# Reading a Helix Against Thiol Reductase Thioredoxin

The target is a bacterial thiol reductase thioredoxin.

Target sequence: MKKLLFLFFLCFCSLANGQENEDINGNLIGYINKSDFLNGKHKDWFLKNYEDYLPNQKIVQKIKKRIKDVSVKAFIGSWCHDSKRELPRFYKIMELAAFDFTNNFQMIGITIGKKTPNNLQKGYSIKHTPTFIFYENGKEIGRFVEYSVEIFEKDILKIIRKNNYKHSQEK

Starting binder sequence: SSSRSSAGLTPAQRAEFAALEAEFADLKKRLKKGASEELLREAKSVAKRAKKANFGELLFEVYVLIGKIRMKLAQQ

Co-folded model of the target and the binder:
């Protein structure tokens, strides 16, 4: 009996491994990564929006010169039209800028209510999706919220230059 | 790059994946020597075939390469 319960628990964890990142409607919830957007139901909109965006190349080069010590935490709603537009654009800008996604990036999927079951959003004041929070030396230096003020790569450059950036939801 | 998931592919799909991966590797090597409109067209051809074959992770990497080719062309 105890061995059977242990095996059932292990099987359940294995079966839920990829599904732990989704709610009942297939929305991505919790810690998520690029692979969640390159396989499965989100692939077509991610790859289409990635290819369709053409970043300003001069701005990307300026980002590349300053990006080494920057880290980013992103809060994404896979149900959110703005997240579907902006997340692929973020990836394209930052890939071309040689951003270290492996060591300097963390992405969290949240519900329409802006939460996860284990409250990964707590303390970040997430009111809109997408929200990209930029850090340097452990301190928040700015955030992009929902949509661009000018264009995404220019907004990023202002954030990393610490040029008093106000995101689209600030007045 | 050899870690791109090919699990669950038929032998024909694995052969197609390997061929596209080899073409992608050749495009990367050639980009180091310079960008051209021909290189861009070839990269787009690999992307279209990777898309039709539903190789999402390879397709993403090809799109990254296309972006790099476009950046080099604009600098020339």
């Amino acid at each position: 009996m105890k061995k059977l319960l242990f095996l059932f628990f292990l099987c359940f964890c294995s079966l839920a491994n990829g599904q732990e990142n989704e709610d009942i409607n297939g929305n991505l919830i919790g810690y998520i990564n690029k692979s969640d957007f390159l396989n499965g139901k989100h692939k077509d909109w991610f790859l289409k929006n990635y290819e369709d965006y053409l970043p300003n190349q001069k701005i990307v080069q300026k980002i590349k010169k300053r990006i080494k010590d920057v880290s980013v935490k992103a809060f994404i709603g896979s149900w959110c039209h703005d997240s579907k537009r902006e997340l692929p654009r973020f990836y394209k800008i930052m890939e071309l800028a040689a951003f270290d996604f492996t060591n300097n990036f963390q992405m969290i999927g949240i519900t329409i209510g802006k939460k996860t079951p284990n409250n990964l959003q707590k303390g970040y004041s997430i009111k809109h999706t997408p929200t990209f929070i930029f850090y340097e030396n452990g301190k928040e230096i700015g955030r992009f919220v929902e949509y661009s003020v000018e264009i995404f790569e220019k907004d990023i450059l202002k954030i990393i230059r610490k040029n008093n950036y106000k995101h689209s939801q600030e007045k | 790059s050899s870690s791109r998931s090919s699990a669950g592919l038929t032998p024909a799909q694995r052969a197609e994946f390997a061929a596209l991966e080899a073409e992608f590797a050749d495009l990367k090597k050639r980009l180091k020597k310079g960008a051209s409109e021909e290189l861009l067209r070839e990269a787009k051809s690999v992307a279209k075939r990777a898309k039709k074959a539903n190789f999402g992770e390879l397709l993403f990497e090809v799109y990254v390469l296309i972006g790099k080719i476009r950046m080099k062309l604009a600098q020339q």

Everything below, structures and outcomes alike, is computed by a structure prediction model, and no experiment has tested any of it.

## Helix 3, residues 59 and 63

Q: Tyr63 sits in helix 3 of the binder. Is the mutation Y63G favourable or unfavourable for binding?

A: Unfavourable, and by a large margin: the mutant is predicted to be far worse, so the starting design remains the incumbent. In that design, the binder's Tyr63 packs against the target's Leu47, Tyr50 and Glu51. Glycine has no side chain to cover them, which is a likely reason for the fall. The model gives no trustworthy placement for the mutant, so we cannot say what replaces those contacts.

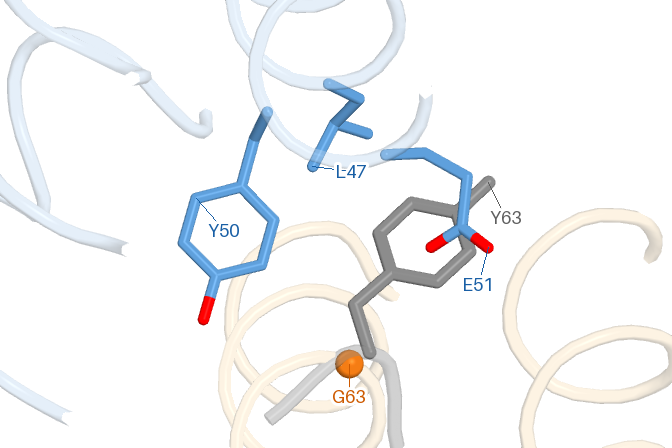
Close-up of Y63G, with the binder's old side chain in gray, the new residue in orange and the target's Leu47, Tyr50 and Glu51 in blue. Dashes in these pictures mark polar contacts in a single prediction; a bond that most other predictions lack is treated as absent in the text.

Q: One turn earlier in the same helix is the binder's Leu59. If it becomes phenylalanine, L59F, should we consider the mutant a downgrade from the incumbent?

A: Yes, a downgrade, and a large one by prediction. The incumbent stands. Its Leu59 packs on the target's Leu47, one nonpolar side chain against another. Phenylalanine is nonpolar too, so greasiness alone is not enough here. Perhaps the larger ring does not fit, but with no dependable pose for the mutant, that remains an inference.

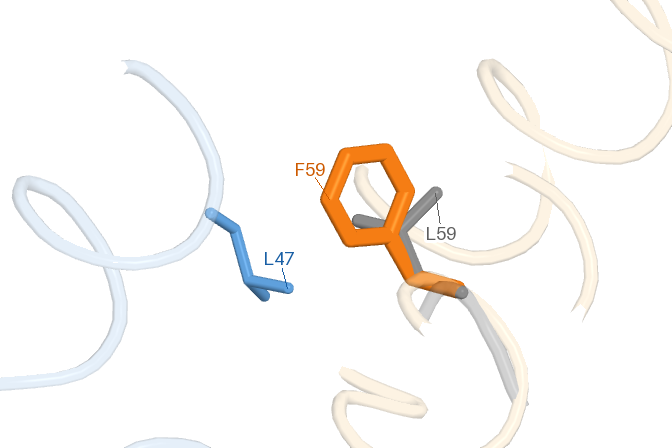
Close-up of L59F, with the mutant laid onto the earlier design's pose and the target's Leu47 drawn.

## Along helix 3, residues 59 to 71

Q: Gly67 lies further along helix 3 of the binder. Is the G67A mutant worth pursuing for binding?

A: Yes, it is predicted to bind better, and it becomes the new incumbent. Gly67 hardly meets the target's Leu96, whereas Ala67 packs against it. The likely gain is a small patch of nonpolar surface set against a nonpolar neighbour. Elsewhere, the binder's Val64 now packs on the target's Tyr50, while the binder's Met71 gives up its contact with the target's Val60. The change is a trade, then, but one the model favours overall.

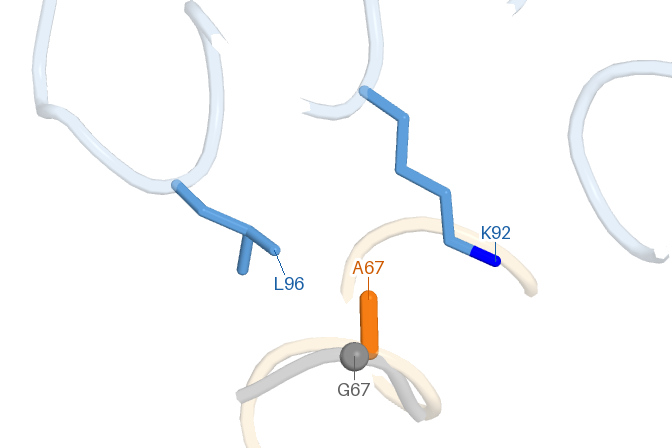
Close-up of G67A, with the target's Lys92 and Leu96 drawn.

Q: Back to the binder's Tyr63, this time with another ring in its place. Can the Y63H mutant out-bind the incumbent?

A: No, it falls far short in the prediction, and the G67A design is kept. Tyr63 still packs on the target's Leu47, Tyr50 and Glu51 in the incumbent. Histidine does bring an aromatic ring, but a smaller and more polar one, which may suit this partly nonpolar spot less well. The mutant's own pose is too uncertain to show which contacts survive.

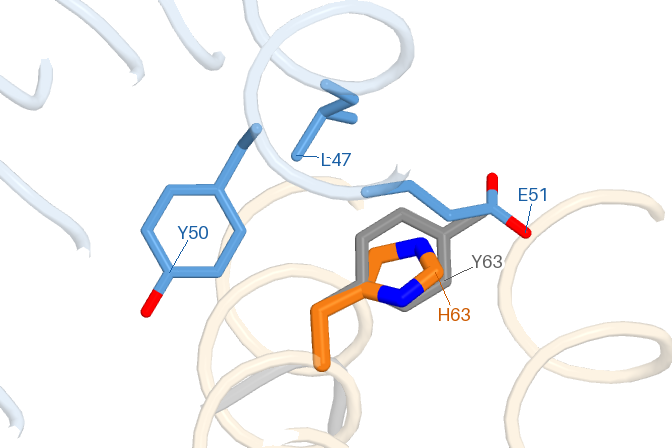
Close-up of Y63H, with the target's Leu47, Tyr50 and Glu51 drawn.

Q: Now two mutations in the binder's helix 3 at once, L59K + A67M. Are they favourable or unfavourable for binding?

A: Unfavourable: the pair is predicted to be far worse, and the incumbent holds its place. Before the change, Leu59 packs on the target's Leu47 and Ala67 on the target's Leu96. Lysine puts a positive charge where a nonpolar side chain had a nonpolar partner, a plausible source of trouble. Methionine is also much larger than alanine. The two arrive together and the model settles on no reliable pose, so the blame cannot be divided.

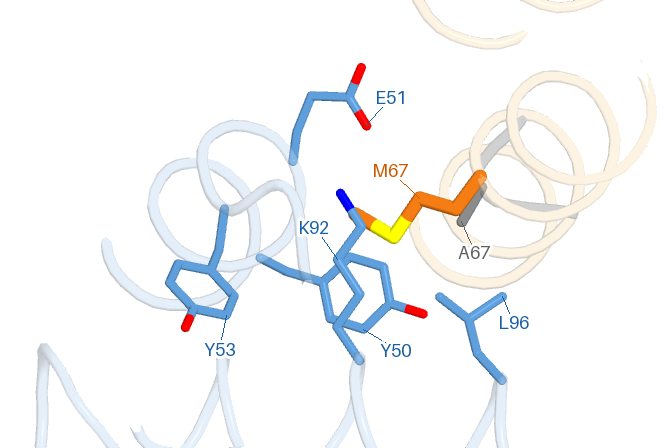
Close-up of A67M, with the mutant laid onto the earlier design's pose and the target's Tyr50, Glu51, Tyr53, Lys92 and Leu96 drawn.

Q: Near the far end of the binder's contact surface, take K68F + M71Q. Should this mutant be considered a downgrade from the incumbent?

A: No, an upgrade: it is predicted to bind better, and both mutations are carried forward. Lys68 only grazes the target's Glu95 and Leu96, while Phe68 packs on Leu96. Met71 packs on the target's Gln57 and Leu96. Gln71 keeps both contacts and adds a hydrogen bond to Gln57, while its side chain also hydrogen-bonds to the backbone of Leu96. In addition, the binder's Ala67 now packs on the target's Lys92. A nonpolar ring beside leucine and a polar side chain beside glutamine both make chemical sense, but nothing here tells us which mutation matters more.

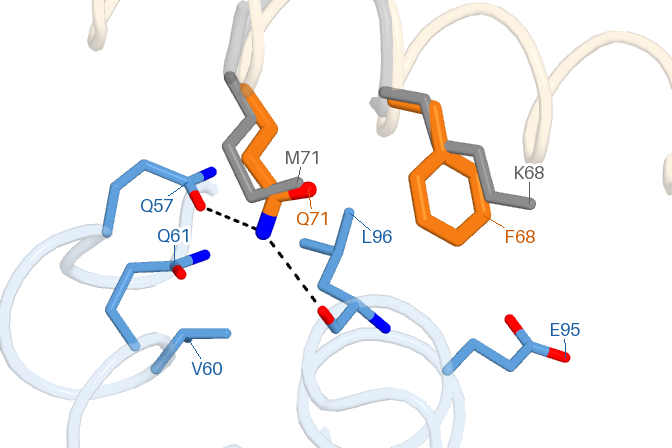
Close-up of K68F and M71Q, with the target's Gln57, Val60, Gln61, Glu95 and Leu96 drawn.

## The loop and the start of helix 3, residues 54 to 56

Q: Asn54 is in the loop before the binder's helix 3, and Gly56 is at the start of that helix. Is the N54D + G56P mutant worth pursuing for binding?

A: Yes, the model expects it to bind better, and it becomes the incumbent. Asn54 makes a hydrogen bond to the target's Lys43; Asp54 makes a salt bridge with it instead. Gly56 lightly touches the target's Leu38, Lys43 and Leu47, while Pro56 packs on Lys43. One contact is lost, the hydrogen bond from the binder's Glu57 to the target's Asn39. Pairing a negative charge with lysine is a likely help, though the proline arrives alongside it and may share the credit.

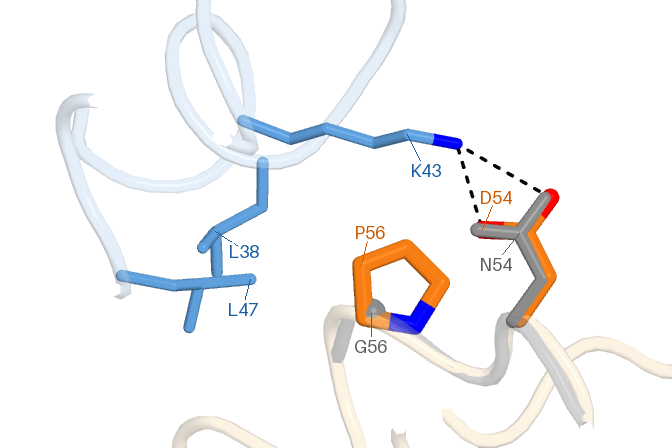
Close-up of N54D and G56P, with the target's Leu38, Lys43 and Leu47 drawn.

## Back along helix 3, residues 59 to 74

Q: Two small alanines in the binder's helix 3 both become large in A67R + A74Y. Can this mutant out-bind the incumbent?

A: No, it is predicted to fall far short, and the incumbent is unchanged. Ala67 packs on the target's Lys92 and Leu96, while Ala74 scarcely meets the target's Gln57. Arginine is bulky and carries the same charge as Lys92, so it may be unwelcome at position 67. That is only a suspicion, because the tyrosine comes with it and the mutant has no dependable pose.

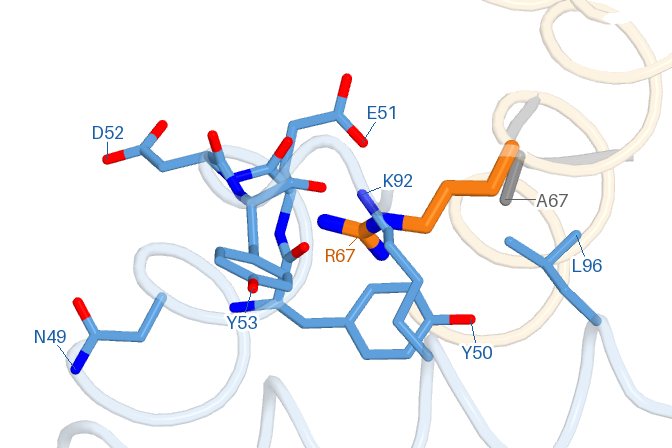
Close-up of A67R, with the mutant laid onto the earlier design's pose and the target's Asn49, Tyr50, Glu51, Asp52, Tyr53, Lys92 and Leu96 drawn.

Q: Consider F60L + V64P, both in helix 3 of the binder. Is the pair favourable or unfavourable for binding?

A: Unfavourable, with a large predicted loss; the incumbent stays. Its Phe60 packs on five target residues, Lys34, Leu38, Phe46, Leu47 and Tyr50, and its Val64 packs on Tyr50. Proline tends to disrupt a helix when placed within one, which may be part of the problem. Leucine also gives up the aromatic ring at position 60. The model's placement is unreliable, and this mutant cannot separate the two effects.

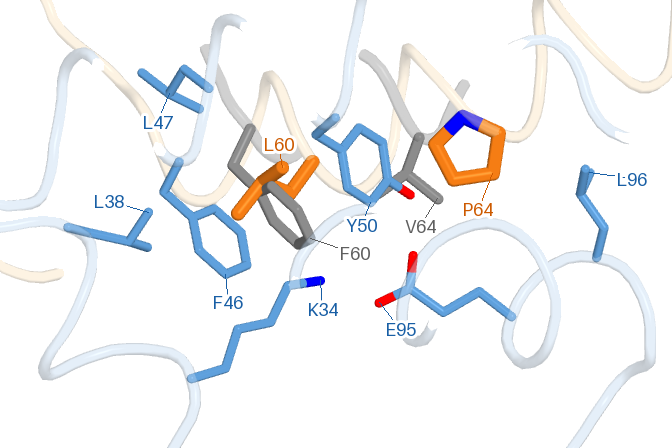
Close-up of F60L and V64P, with the target's Lys34, Leu38, Phe46, Leu47, Tyr50, Glu95 and Leu96 drawn.

Q: What about L59G + F68T, again in the binder's helix 3: is this mutant a downgrade from the incumbent?

A: Yes, a downgrade, predicted to be far worse, so neither mutation is kept. In the incumbent, Leu59 packs on the target's Leu47 and Phe68 on the target's Leu96. Both replacements remove nonpolar surface, a reasonable explanation for the drop. How much each one contributes is unknown, and no trustworthy pose is available to help.

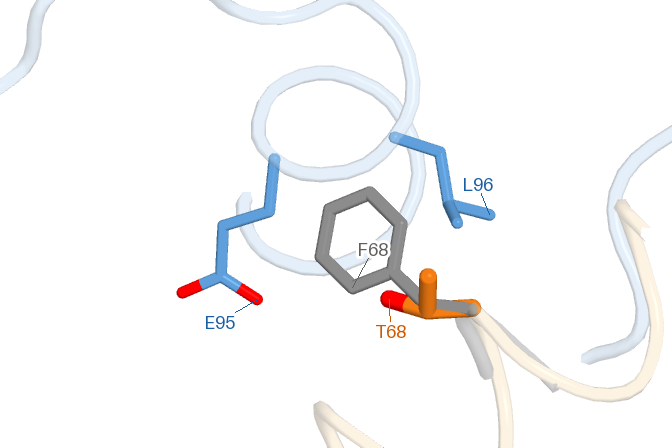
Close-up of F68T, with the mutant laid onto the earlier design's pose and the target's Glu95 and Leu96 drawn.

Q: The binder's Tyr63 has so far been tried as glycine and histidine. Is the leucine mutant, Y63L, worth pursuing for binding?

A: Not for binding; it is predicted to be about the same, and the incumbent keeps its tyrosine. Leu63 still packs on the target's Tyr50 and Glu51 but loses Leu47. The binder's Arg70 also loses its salt bridge with Glu51. Those losses might suggest a weaker design, yet the model shows no clear cost. Perhaps leucine, being nonpolar and fairly large, covers enough of this spot to compensate.

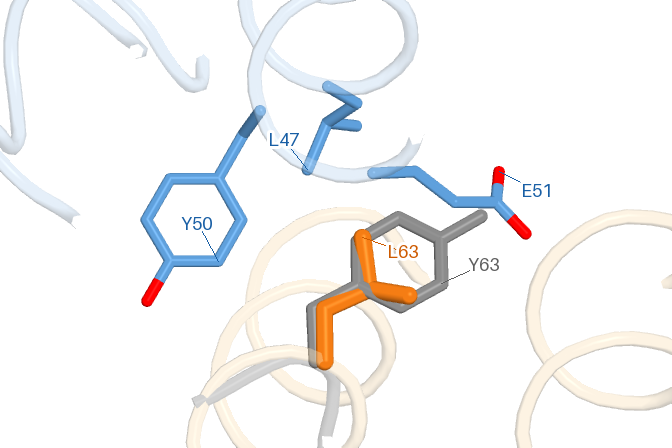
Close-up of Y63L, with the target's Leu47, Tyr50 and Glu51 drawn.

## The approach to the helix, residues 54 to 59

Q: Glu57 sits near the start of the binder's helix 3. Can the E57A mutant out-bind the incumbent?

A: No, it falls short: the prediction is plainly worse, though not drastically so, and glutamate stays. Glu57 packs on the target's Leu38, which Ala57 hardly reaches. The shorter side chain is the simplest explanation. This mutation is alone, so the predicted loss belongs to position 57.

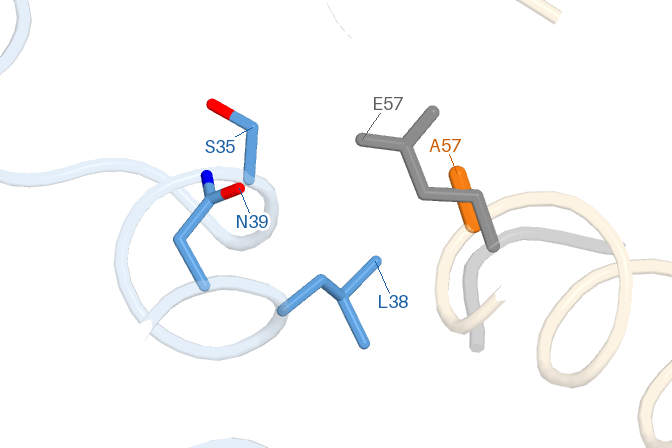
Close-up of E57A, with the target's Ser35, Leu38 and Asn39 drawn.

Q: Lysine returns at the binder's position 59 with a new partner, L59K + A74V. Is the pair favourable or unfavourable for binding?

A: Unfavourable, again by a large predicted margin, and the incumbent survives. Here the binder sits differently on the target. Leu59 has packed on the target's Leu47; Lys59 instead uses its side chain to hydrogen-bond to the backbone of the target's Thr102. Position 74, which barely met the target's Gln57 as alanine, has no lasting contact as valine. A charged lysine is probably a poor match for Leu47, though the partner mutation keeps this from being proof.

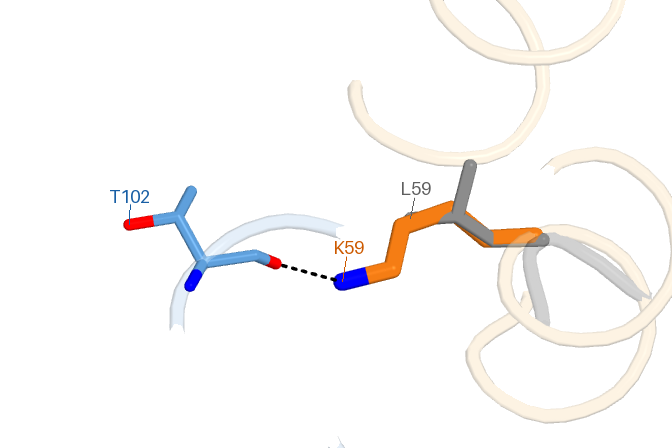
Close-up of L59K, with the old binder laid onto the new pose and the target's Thr102 drawn.

Q: Now D54E + E57N, one mutation in the binder's loop and one in helix 3. Should we consider this mutant a downgrade from the incumbent?

A: Yes, a downgrade, and a large one by prediction; both original residues remain. Asp54 forms a salt bridge with the target's Lys43, but Glu54 holds no steady contact with the target. Asn57 still packs on the target's Leu38, as Glu57 does. Glutamate has the same charge as aspartate on a longer side chain, so length may matter at position 54. The lost salt bridge is the clearest change, but the mutations are not tested separately.

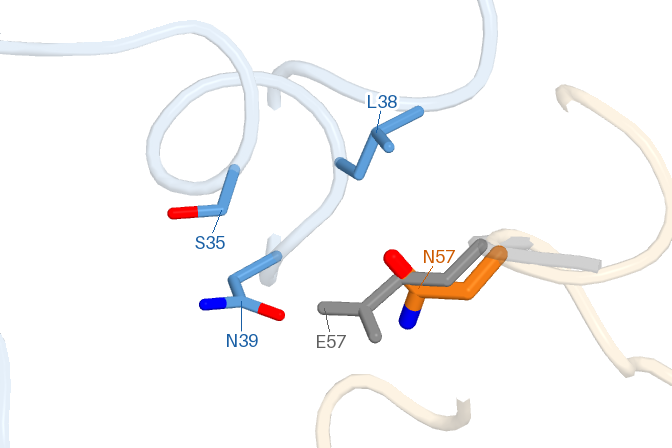
Close-up of E57N, with the target's Ser35, Leu38 and Asn39 drawn.

## The middle of the helix, residues 60 to 67

Q: Phe60 of the binder now changes by itself. Is the F60V mutant worth pursuing for binding?

A: No, it is predicted to bind far worse, and the incumbent keeps its phenylalanine. Phe60 packs on the target's Lys34, Leu38, Phe46, Leu47 and Tyr50. Valine is nonpolar but smaller and not aromatic, so it probably cannot fill the same space. The mutant's pose is not reliable enough to list what remains, but with no partner mutation, the loss traces to this position.

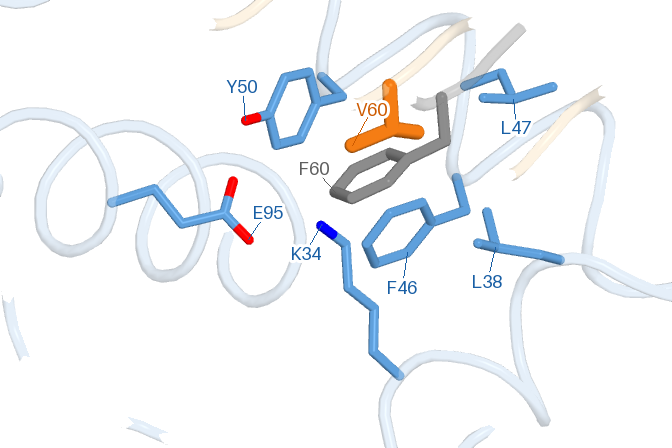
Close-up of F60V, with the target's Lys34, Leu38, Phe46, Leu47, Tyr50 and Glu95 drawn.

Q: Next come V64N + A67W, neighbours in the binder's helix 3. Can this mutant out-bind the incumbent?

A: No, it falls far short in the prediction, and the incumbent remains. Val64 packs on the target's Tyr50, and Ala67 on the target's Lys92 and Leu96. Asparagine swaps a nonpolar side chain for a polar one, while tryptophan is far larger than alanine. Either could plausibly do harm, but the pair arrives together without a dependable pose.

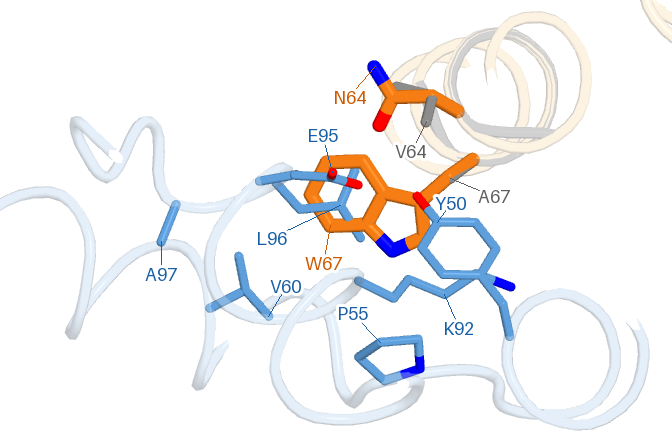
Close-up of V64N and A67W, with the mutant laid onto the earlier design's pose and the target's Tyr50, Pro55, Val60, Lys92, Glu95, Leu96 and Ala97 drawn.

Q: At the binder's position 63, valine is the next candidate. Is Y63V favourable or unfavourable for binding?

A: Unfavourable: the mutant is predicted to be far worse, and tyrosine stays. Surprisingly, Val63 still packs on the target's Leu47, Tyr50 and Glu51. The losses lie elsewhere: the binder's Glu57 no longer packs on the target's Leu38, and its Arg70 loses both the salt bridge with Glu51 and the packing on Leu54. Valine's smaller size may leave the site less well filled, but the contacts do not fully explain so large a drop.

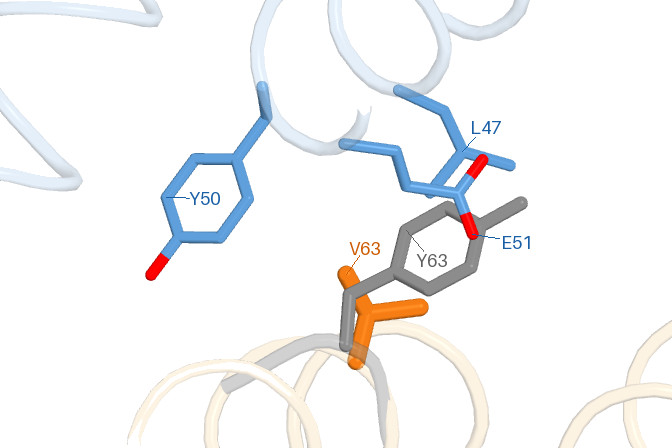
Close-up of Y63V, with the target's Leu47, Tyr50 and Glu51 drawn.

Q: Finally, two aromatic residues of the binder become polar in F60E + Y63N. Should this mutant be considered a downgrade from the incumbent?

A: Yes, a downgrade, with a large predicted loss, so neither mutation is adopted. Phe60 packs on the target's Lys34, Leu38, Phe46, Leu47 and Tyr50; Tyr63 packs on Leu47, Tyr50 and Glu51. Glutamate might seem attractive beside Lys34, but most of Phe60's neighbours are nonpolar, a likely reason for charge to fare badly. The uncertain pose and the paired mutations leave each share unknown.

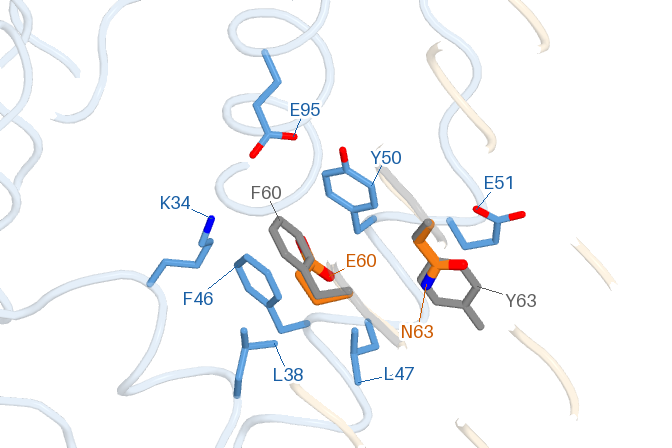
Close-up of F60E and Y63N, with the mutant laid onto the earlier design's pose and the target's Lys34, Leu38, Phe46, Leu47, Tyr50, Glu51 and Glu95 drawn.

The best design overall is therefore the one carrying G67A, K68F + M71Q and N54D + G56P. It is predicted to be far better than the starting design, with a confidently modelled interface.

Final binder sequence: SSSRSSAGLTPAQRAEFAALEAEFADLKKRLKKGASEELLREAKSVAKRAKKADFPELLFEVYVLIAFIRQKLAQQ

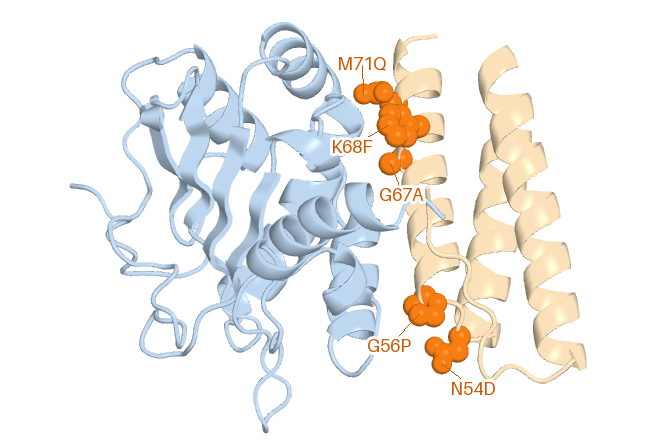
The whole final complex, with the target in pale blue, the binder in pale orange and the side chains that differ from the start shown as orange spheres.

## What this target wants from a binder

The predictions favor a helix with a nonpolar centre. At position 60, keep phenylalanine against the target's Leu38, Phe46, Leu47 and Tyr50: valine alone fails badly, and leucine and glutamate fail in pairs. At 59, keep leucine against Leu47. Phenylalanine fails alone, while lysine and glycine fail only in company. At 63, tyrosine or leucine serves about equally well; glycine, histidine and valine do not.

Keep position 67 small. Alanine beats glycine, while methionine, arginine and tryptophan all appear in losing pairs. Valine is the safer choice at 64, though asparagine and proline are tested there only alongside other mutations.

At the edges, match the chemistry of the target. Aspartate at 54 can pair with Lys43, and glutamate at 57 does better than alanine beside Leu38. Arginine at 70, never mutated here, forms a salt bridge with Glu51 in the final model. Phenylalanine at 68 and glutamine at 71 improve the prediction together, as do aspartate at 54 and proline at 56, so their separate worth remains open.

Above all, avoid putting charge or excess bulk into the nonpolar centre, and do not assume that keeping the listed contacts is enough: valine at 63 keeps its own and still fares far worse in the prediction.